Engineer: The target is SsgB, a sporulation-specific cell division protein from Streptosporangiales, and the binder is an antibody Fv.

Target sequence: MSSSGTSITCEVGLQLIVPDRAPVPLVARLDYSVDDPYAIRAAFHVGDDEPVEWIFARELLTVGIIRETGEGDVRIWPSQDGKERMVNIALSSPFGQARFHAQVAPLSEFLHRTYELVPAGQESDYIDIDAEIAEHLS

Starting design: VH: QVQLVQSGAEVKKPGASVKVSCKAFGYNFRYSYIHWVRQAPGQGLEWVGWIYPSRGKTNYAQKFQGRVTMTRDTSISTAYMELSRLRSDDTAVYYCARQYGGRKILAIWGQGTMVTVSS VL: DIQMTQSPSSVSASVGDRVTIACRASESVSNKLNWYQQRPGKAPQLLIYAASNLLSGVPSRFSGSGSGTDFTLTINSLQPEDFATYYCQQFYSDPWTFGGGTKLEIK

Predicted complex (target, then binder):
């Protein structure tokens, strides 16, 4: 896990769930930045192509570790593998649906680091007011 | 069902401004880039720029710098494109399209909004 | 800006024919090239992304190939619904640019 005063980066091992086949182990890169304080960027390596980046709410992952939640193309829900707390992430796209299965602990640590950087409820303190005004917000 | 629904056709005089809306359904509007692409009658496709709704960050093609403004209202999942100081060669169908992830593809398009600029 | 040149600008063909459409970039775009189909009066629809990958639901008679500066879209065994205009588009760098289009007409 890597961090600076403005961002957190970590790599998390997880499994791609493939119907009628053994799960495929892969690595996702998770990024968080004060420049987009409500969002997590997740890059999933599938095959040899460039990773596919997904952006979703930090809160969605935080809640999804505890109970089923979803927002548009992203669904997250907890499960168990024996005594291991697990989380499932389902992503829908024009290319089909992918489901990932991961241990909670590394994701919880990543989230904890992001909340140390920008506490829950303080995300608006990092909004660039000048940029918002320049865009003529409605 | 994922879709983008745009505002209706507009007729404007040269020198006026037009604001086209693009309402999103069925996905997390805040975290997907919206691109604007235009097509003059009988012509090809021309990229205007994009907006990232979460932060309202924009990137415009140089040709449109200073005349285009892209905004959004996340509370109603709607993106806007405003083009000012209209000229007759701005007559075109204006499309919004959703970018999917890091693949940088435009898989879902609005139906298009015809903007006619005539004196 | 990266210029995208399509050829031919139009082609007449019959149902069942094989058609090949070329797209050339003014500088390398790696595999960062998409193909769109646009039927008259409709928005463009993505067919192929990253040079050669068919979007889900696109018929297998469509295929894409190429990298760097030279790309092709091939339609095997044309069907009546394939008569449309086809555009290539690079997403290697901003601004994103489209080819001039290739209109495929029924003979």
């Amino acid at each position: 896990m890597s961090s600076s005063g403005t961002s957190i980066t970590c790599e998390v091992g997880l499994q791609l769930i493939v119907p009628d086949r053994a799960p495929v182990p892969l690595v996702a890169r998770l990024d968080y930045s004060v420049d987009d304080p409500y969002a997590i960027r997740a890059a999933f390596h599938v095959g040899d192509d460039e990773p596919v980046e997904w952006i979703f709410a930090r809160e969605l992952l935080t809640v999804g570790i505890i109970r089923e939640t979803g927002e548009g193309d992203v669904r997250i829900w907890p499960s168990q593998d024996g005594k291991e707390r697990m989380v499932n992430i389902a992503l829908s796209s024009p290319f089909g649906q992918a489901r990932f299965h991961a241990q909670v602990a590394p994701l919880s640590e990543f989230l904890h680091r992001t909340y140390e950087l920008v506490p829950a409820g303080q995300e608006s303190d990092y909004i660039d007011i000048d940029a918002e005004i320049a865009e003529h917000l409605s | 069902q994922v879709q983008l629904v745009q505002s209706g056709a507009e007729v404007k005089k040269p020198g006026a401004s037009v604001k086209v809306s693009c309402k999103a359904f069925g996905y997390n509007f805040r975290y997907s880039y919206i691109h604007w692409v235009r097509q003059a009658p009988g012509q090809g496709l021309e990229w205007v720029g994009w907006i990232y709704p979460s932060r309202g960050k924009t990137n415009y093609a140089q040709k449109f710098q200073g005349r285009v403004t892209m905004t959004r209202d996340t509370s109603i999942s709607t993106a806007y494109m405003e083009l000012s100081r209209l000229r007759s060669d701005d007559t075109a169908v204006y499309y919004c399209a959703r970018q999917y992830g890091g693949r940088k593809i435009l898989a879902i398009w609005g139906q298009g909004t015809m903007v006619t600029v005539s004196s | 800006d990266i210029q995208m040149t399509q050829s031919p600008s139009s082609v007449s063909a019959s149902v069942g024919d094989r058609v090949t459409i070329a797209c050339r970039a003014s500088e390398s775009v790696s595999n960062k090239l998409n193909w769109y189909q646009q039927r008259p009066g409709k928005a463009p629809q993505l067919l192929i992304y990253a040079a050669s990958n068919l979007l889900s639901g696109v018929p297998s008679r469509f295929s894409g190939s190429g990298s760097g500066t030279d790309f092709t879209l091939t339609i095997n065994s044309l069907q009546p619904e394939d008569f449309a205009t086809y555009y290539c588009q690079q997403f290697y760098s901003d601004p994103w640019t489209f080819g001039g289009g290739t209109k495929l007409e029924i003979k």

How does this design sit on the target?

Analyst: Structures and binding effects alike are computed here, not measured. Numbering is sequential along each chain, and binder residues carry the label VH or VL.

VH Y31 lies against the target's A39, I55, F56 and A57. VH Y100, R103, I105 and A107 gather around the target loop holding P94 and F95, joined by VL Y49 and L55. Much of the rest meets acidic side chains. VH Y52 and S54 hydrogen-bond to target D36, and VH N28 to target E71, while salt bridges join VH R98 to target D73 and VL K32 to target E50.

Engineer: Can you tell me whether VH N28T improves or worsens binding to the target?

Analyst: It is predicted to worsen it. The CDR-H1 asparagine rests against target E71 and hydrogen-bonds to it. The threonine variant cannot be placed reliably, so its contacts are unknown, though its shorter side chain may not reach the carboxylate. The starting design remains the incumbent, the best so far, on which each variant is built.

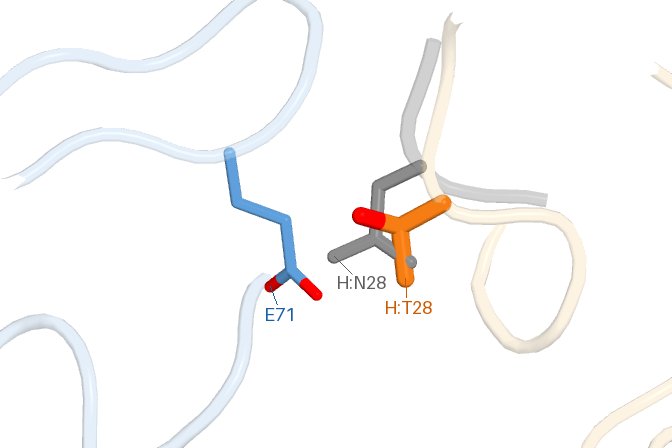
VH N28T beside target E71, with the old side chain gray, the new one orange and target residues blue. Throughout, dashed lines are the polar contacts of just the one model drawn; the discussion ignores those that don't recur across predictions.

Engineer: Is binding lower or higher after VH Y31F?

Analyst: Higher, by prediction. Phenylalanine keeps the tyrosine's contacts with target A39, I55, F56 and A57, and adds target Y38. Only a hydroxyl is removed, which suggests that this largely nonpolar patch suits a plain aromatic ring better than one with a polar tip. This variant becomes the incumbent.

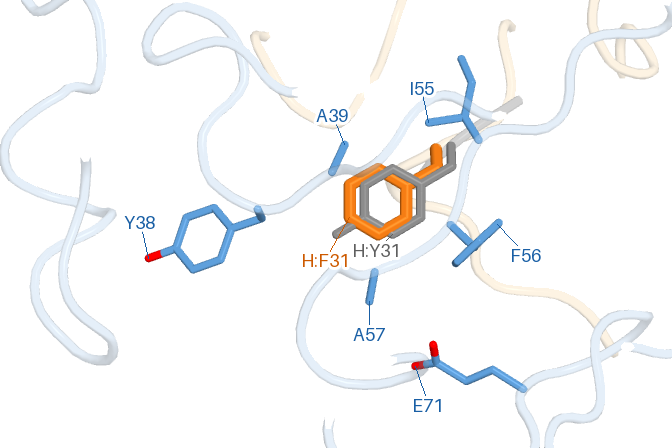
VH Y31F with target Y38, A39, I55, F56, A57 and E71.

Engineer: Would the VL S56D variant bind more weakly than the incumbent, or more strongly?

Analyst: Probably neither; the predictions are roughly equal. Both side chains touch target F95 from CDR-L2. Aspartate adds a hydrogen bond to the backbone of target G96, and VH R55 gains one to the backbone of target Y126. Such bonds may merely replace bonds to water. The change is not kept.

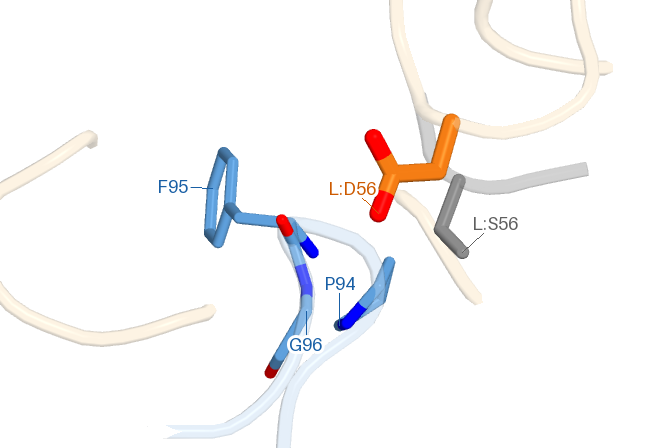
VL S56D with target P94, F95 and G96.

Engineer: Does VH R103D/I105P leave affinity intact?

Analyst: Yes, predicted affinity is about the same. In CDR-H3, VH R103 lies against target V52 and F95, whereas aspartate sits near the like charge of target E53, and VH G102 loses its backbone bond to that residue. Proline keeps isoleucine's contact with target F95, which gains VH K104, VH A107 and VL L46 as neighbours and loses VL S56. Gains and losses may cancel, but the two changes cannot be judged separately. The incumbent stays.

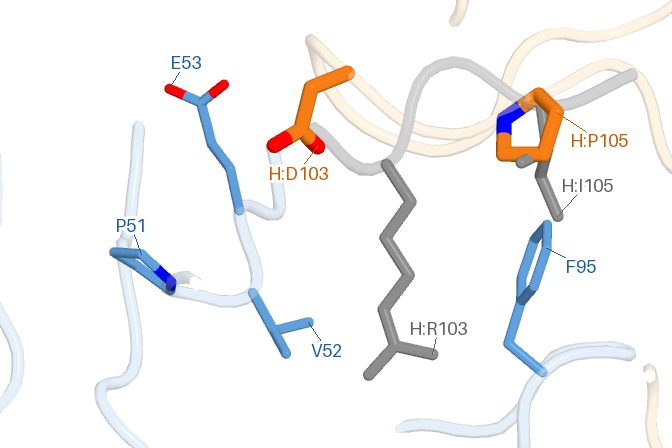
VH R103D/I105P with target P51, V52, E53 and F95.

Engineer: What verdict would you give VH I105M?

Analyst: Neutral; modelled binding is flat. Isoleucine touches target F95, and the longer methionine reaches target P94 too, but VH A107 loses its own contact with that proline. This looks like one nonpolar contact traded for another. VH Y100 also meets target W54 and bonds to the backbone of target S92 and S93, with no evident benefit. The change is not carried forward.

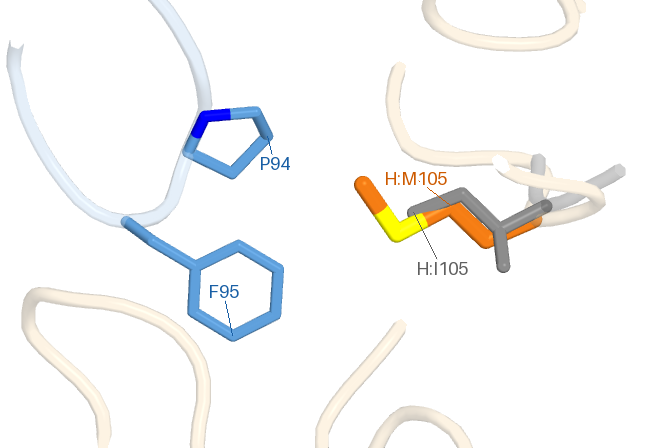
VH I105M with target P94 and F95.

Engineer: Tell me whether VH F31I/R98H leaves binding better or worse than the incumbent's.

Analyst: Far worse, as predicted. The incumbent has VH F31 on the nonpolar patch and VH R98 paired with target D73. The variant's placement is too uncertain to describe. Isoleucine lacks the ring, and histidine is shorter than arginine and mostly uncharged, so either or both could be responsible.

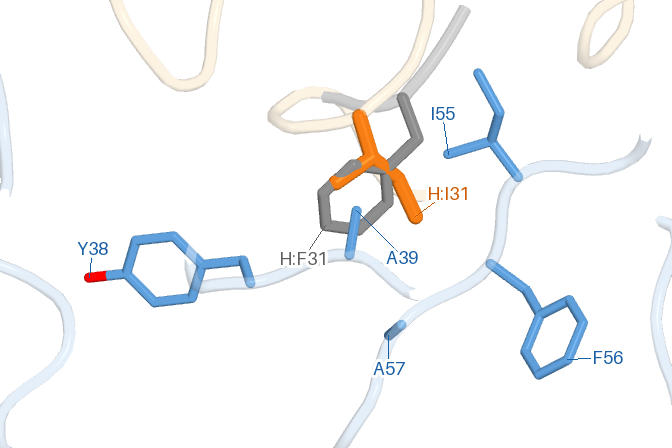
VH F31I with target Y38, A39, I55, F56 and A57.

Engineer: Does VH F31V/R103L improve or worsen binding?

Analyst: It worsens predicted binding greatly. Valine stays on the phenylalanine's patch but misses target I55, while leucine keeps the arginine's contact with target F95 and misses V52. VH I105 and A107 also lose hold of target F95 and P94, respectively. New contacts with target Y38, G72 and D73 apparently do not compensate. Thinner nonpolar packing is a plausible cause, though neither change can be singled out.

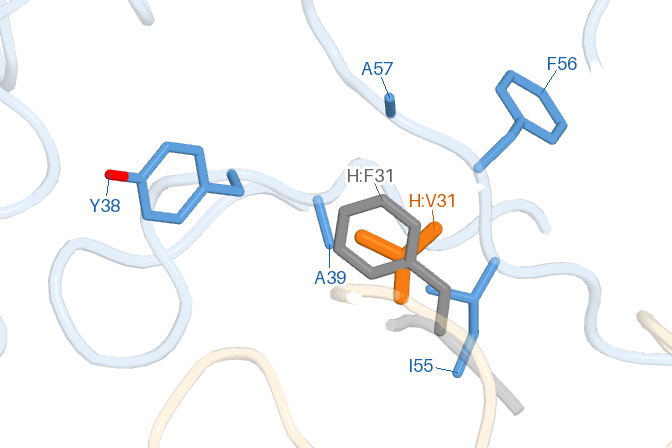
VH F31V with target Y38, A39, I55, F56 and A57.

Engineer: Is binding lower or higher after VH R103N?

Analyst: Higher, in the prediction. Arginine leans on target V52 and F95; asparagine lies against target V52 and E53 and hydrogen-bonds to the latter's backbone. VH G102 trades its backbone-to-backbone bond with target E53 for another bond to the same residue, and VL N31 and A50 now engage target E50. A short, neutral amide seems well suited to the backbone of this strand. This is the new incumbent, with VH Y31F retained.

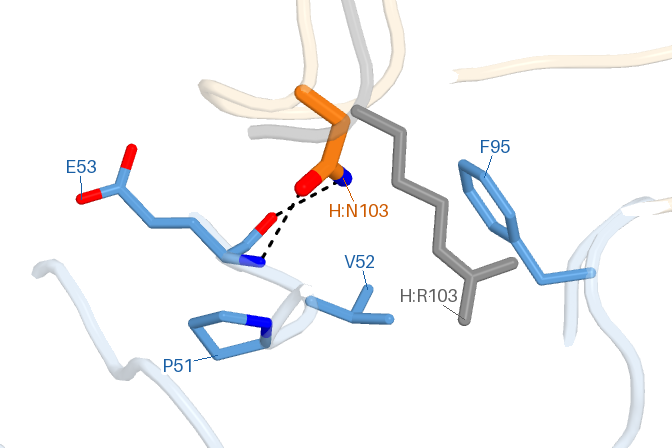
VH R103N with target P51, V52, E53 and F95.

Engineer: Would the VH F31T variant bind more weakly than the incumbent, or more strongly?

Analyst: More weakly, the prediction suggests. Threonine touches target A39, I55 and F56, but not Y38 or A57 as the ring does. The pose shifts, and although VH R30 picks up target Y38, CDR-H3 loses contacts with target V52, E53 and F95. A small polar side chain probably fills the patch too poorly to hold the binder in position.

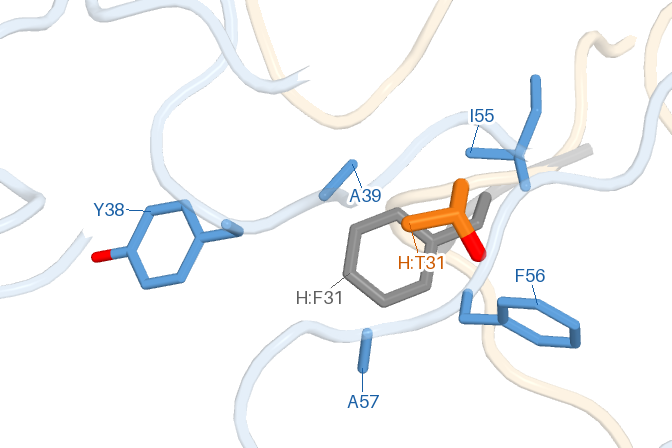
VH F31T with target Y38, A39, I55, F56 and A57.

Engineer: Does VL L55W leave affinity intact?

Analyst: No, computed affinity drops. Tryptophan touches target P94 and F95 just as leucine does. Elsewhere, VH N28 swaps its bond to target E71 for one to the backbone of target I55, VH Y100 leaves target F95, and VH N103 loses its bond to target E53. The bulky indole may nudge the interface out of register.

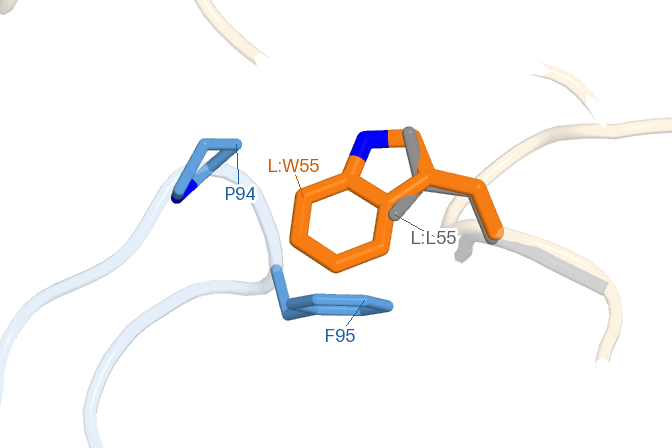
VL L55W with target P94 and F95, the old binder laid onto the new pose.

Engineer: What is your verdict on VH K104L/I105P?

Analyst: Favourable; predicted binding goes up. Lysine has no stable partner, whereas leucine settles against target V52 and F95, a natural match for a nonpolar side chain. Proline preserves isoleucine's contact with target F95 and may stiffen CDR-H3. VH A107 also reaches target F95, framework VH R72 forms a salt bridge with target E132, and VH G102 regains its backbone pairing with target E53. In exchange, VH N103 leaves target V52 and VL N31 loses its bond to target E50. The credit belongs to the pair, and both changes enter the incumbent.

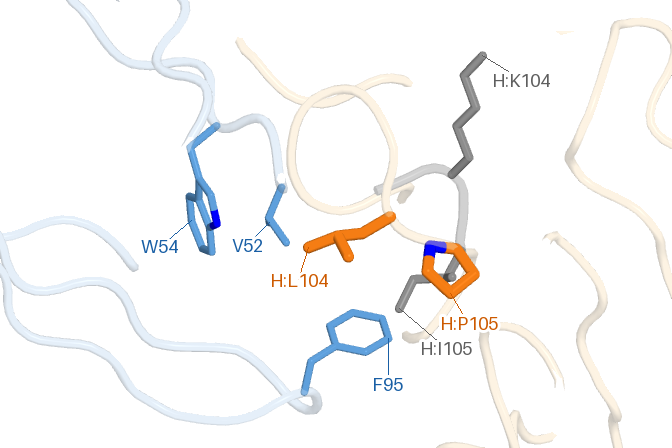
VH K104L/I105P with target V52, W54 and F95, the old binder laid onto the new pose.

Engineer: Does VH S54T leave binding better or worse than the incumbent's?

Analyst: Worse, as modelled. The CDR-H2 serine hydrogen-bonds to target D36, but threonine only grazes target D36, Y38 and I127. VH R55 stops resting on target D36 and I127, and the VH R72 salt bridge goes. Threonine still has a hydroxyl, so its extra methyl probably spoils the geometry of a tight site.

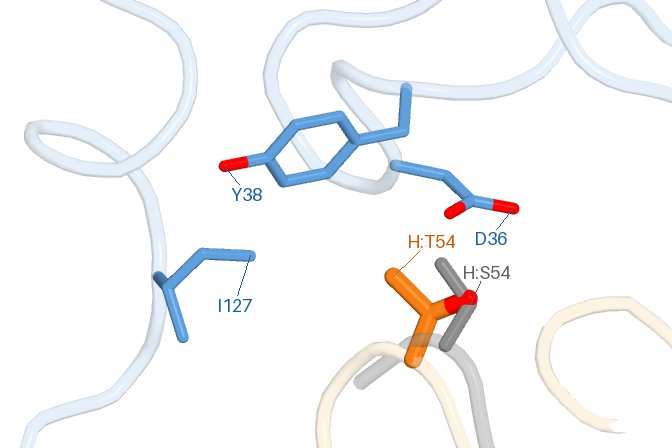
VH S54T with target D36, Y38 and I127.

Engineer: Can you tell me whether VH N103R/L104K improves or worsens binding?

Analyst: It is expected to worsen it. In the incumbent, VH N103 bonds to the backbone of target P51 and E53, whereas arginine finds no lasting contact. Lysine keeps leucine's contact with target F95 but not V52. The VH R72 salt bridge is lost, as are the backbone bonds from VH G102 to target E53 and VL S56 to target P94. VH P105 is still present, so proline alone seems unable to sustain the incumbent's fit.

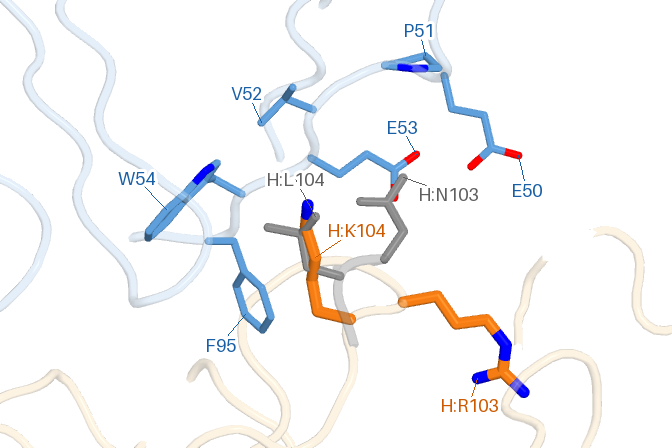
VH N103R/L104K with target E50, P51, V52, E53, W54 and F95.

Engineer: Is binding lower or higher after VH S54H?

Analyst: Far lower, by prediction. Histidine rests against target Y38 and gives up the serine's hydrogen bond to target D36. Threonine loses that bond too, which suggests that the position needs a very small donor aimed at the carboxylate, and that extra packing is a poor substitute.

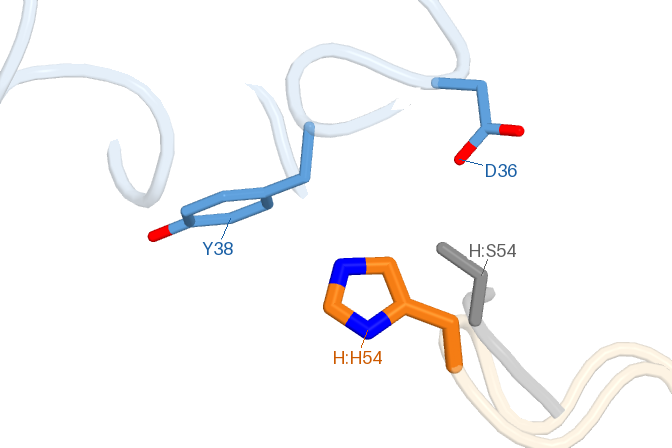
VH S54H with target D36 and Y38.

Engineer: Would the VH F31I/G102R variant bind more weakly or more strongly?

Analyst: Much more weakly, according to the prediction. Isoleucine touches the same target residues as phenylalanine, though perhaps less snugly. Arginine only brushes target E53, where glycine pairs backbone to backbone. VH N103 also loses its bond there, and VH R55 comes away from target D36 and I127, while new contacts form with target Y38 and D73. Glycine may permit a loop shape that arginine cannot adopt, but the blame cannot be divided between the changes.

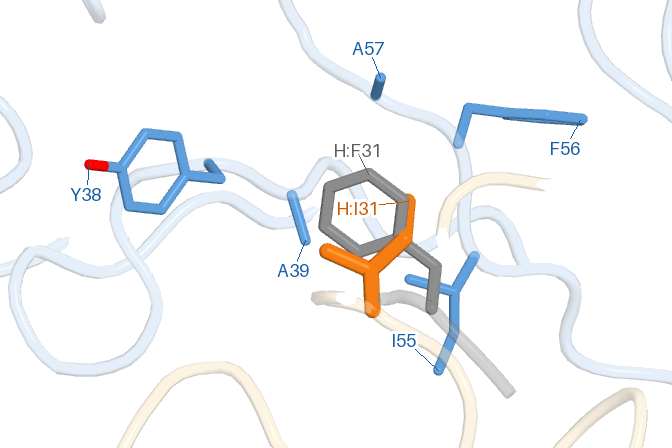
VH F31I with target Y38, A39, I55, F56 and A57.

Engineer: Does VH Y100D leave affinity intact?

Analyst: No, predicted affinity drops. Tyrosine spreads across target S93, P94 and F95, while aspartate reaches only the last. The loss of a broad ring against this loop is the likely reason, and a negative charge may be unwelcome on so acidic a surface.

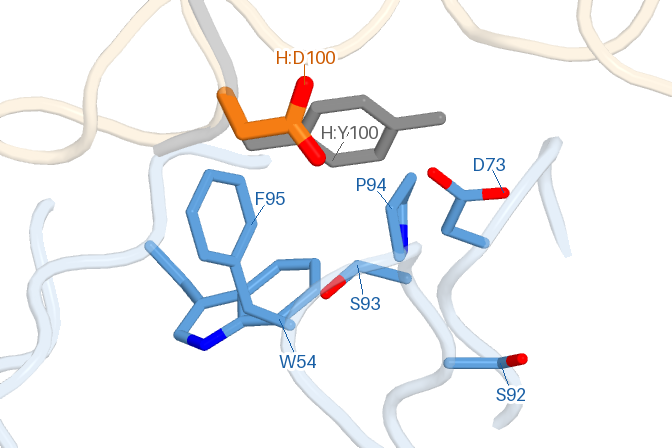
VH Y100D with target W54, D73, S92, S93, P94 and F95.

Engineer: What verdict would you give VH R98E?

Analyst: Strongly unfavourable; computed binding falls a long way. Arginine forms a salt bridge with target D73, whereas glutamate holds no consistent contact, and VH R55 loses target I127 as well. Reversing the charge probably turns an attraction into a repulsion.

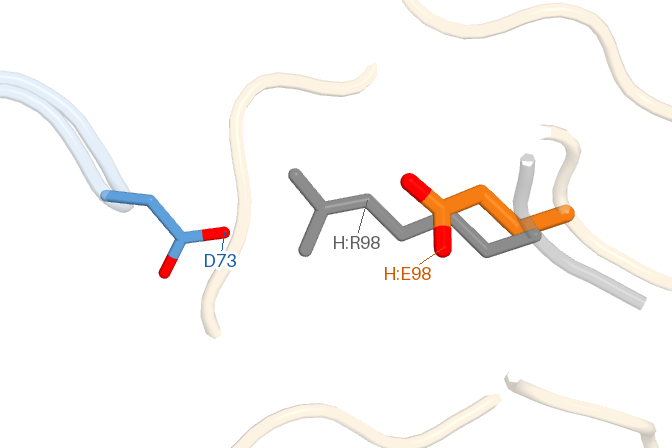
VH R98E with target D73.

Engineer: Which design comes out best overall?

Analyst: The one carrying VH Y31F/R103N/K104L/I105P, with VL unchanged. It is predicted to bind far better than the start, and its interface is modelled with confidence.

Its sequence is: VH: QVQLVQSGAEVKKPGASVKVSCKAFGYNFRFSYIHWVRQAPGQGLEWVGWIYPSRGKTNYAQKFQGRVTMTRDTSISTAYMELSRLRSDDTAVYYCARQYGGNLPLAIWGQGTMVTVSS VL: DIQMTQSPSSVSASVGDRVTIACRASESVSNKLNWYQQRPGKAPQLLIYAASNLLSGVPSRFSGSGSGTDFTLTINSLQPEDFATYYCQQFYSDPWTFGGGTKLEIK

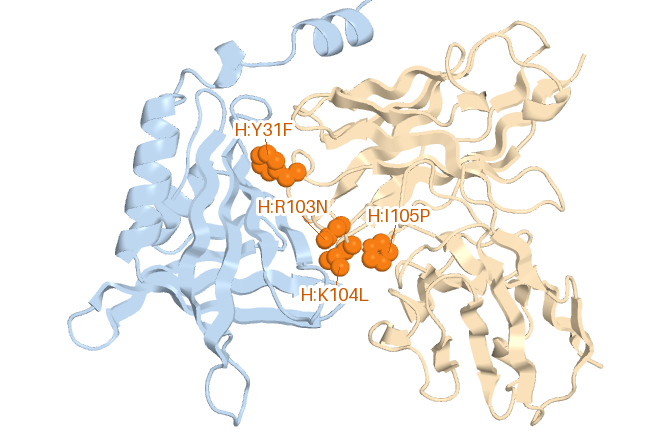
The whole final complex, with the target pale blue, the binder pale orange and the side chains that differ from the start as orange spheres.

Engineer: So what does this target want from a binder?

Analyst: The predictions favour well-fitted nonpolar side chains on two patches. The one around target I55 and F56 prefers phenylalanine at VH 31. The one formed by target V52, P94 and F95 suits an aromatic ring at VH 100, leucine at VH 104 together with proline at VH 105, and leucine at VL 55. VH 105 looks fairly tolerant, since methionine does about as well there as isoleucine.

Around those patches, they favour precise polar partners: VH R98 for target D73, VH S54 for target D36, VH N28 for target E71, and VH G102 and N103 along the backbone at target E53.

They argue against small, branched residues at VH 31, extra bulk at VH 54 or VL 55, and acids at VH 98 or 100. Although the site is acidic, positive charge appears useful only where it has a partner, and at VH 103 and 104 the neutral pair is predicted to bind better than arginine and lysine.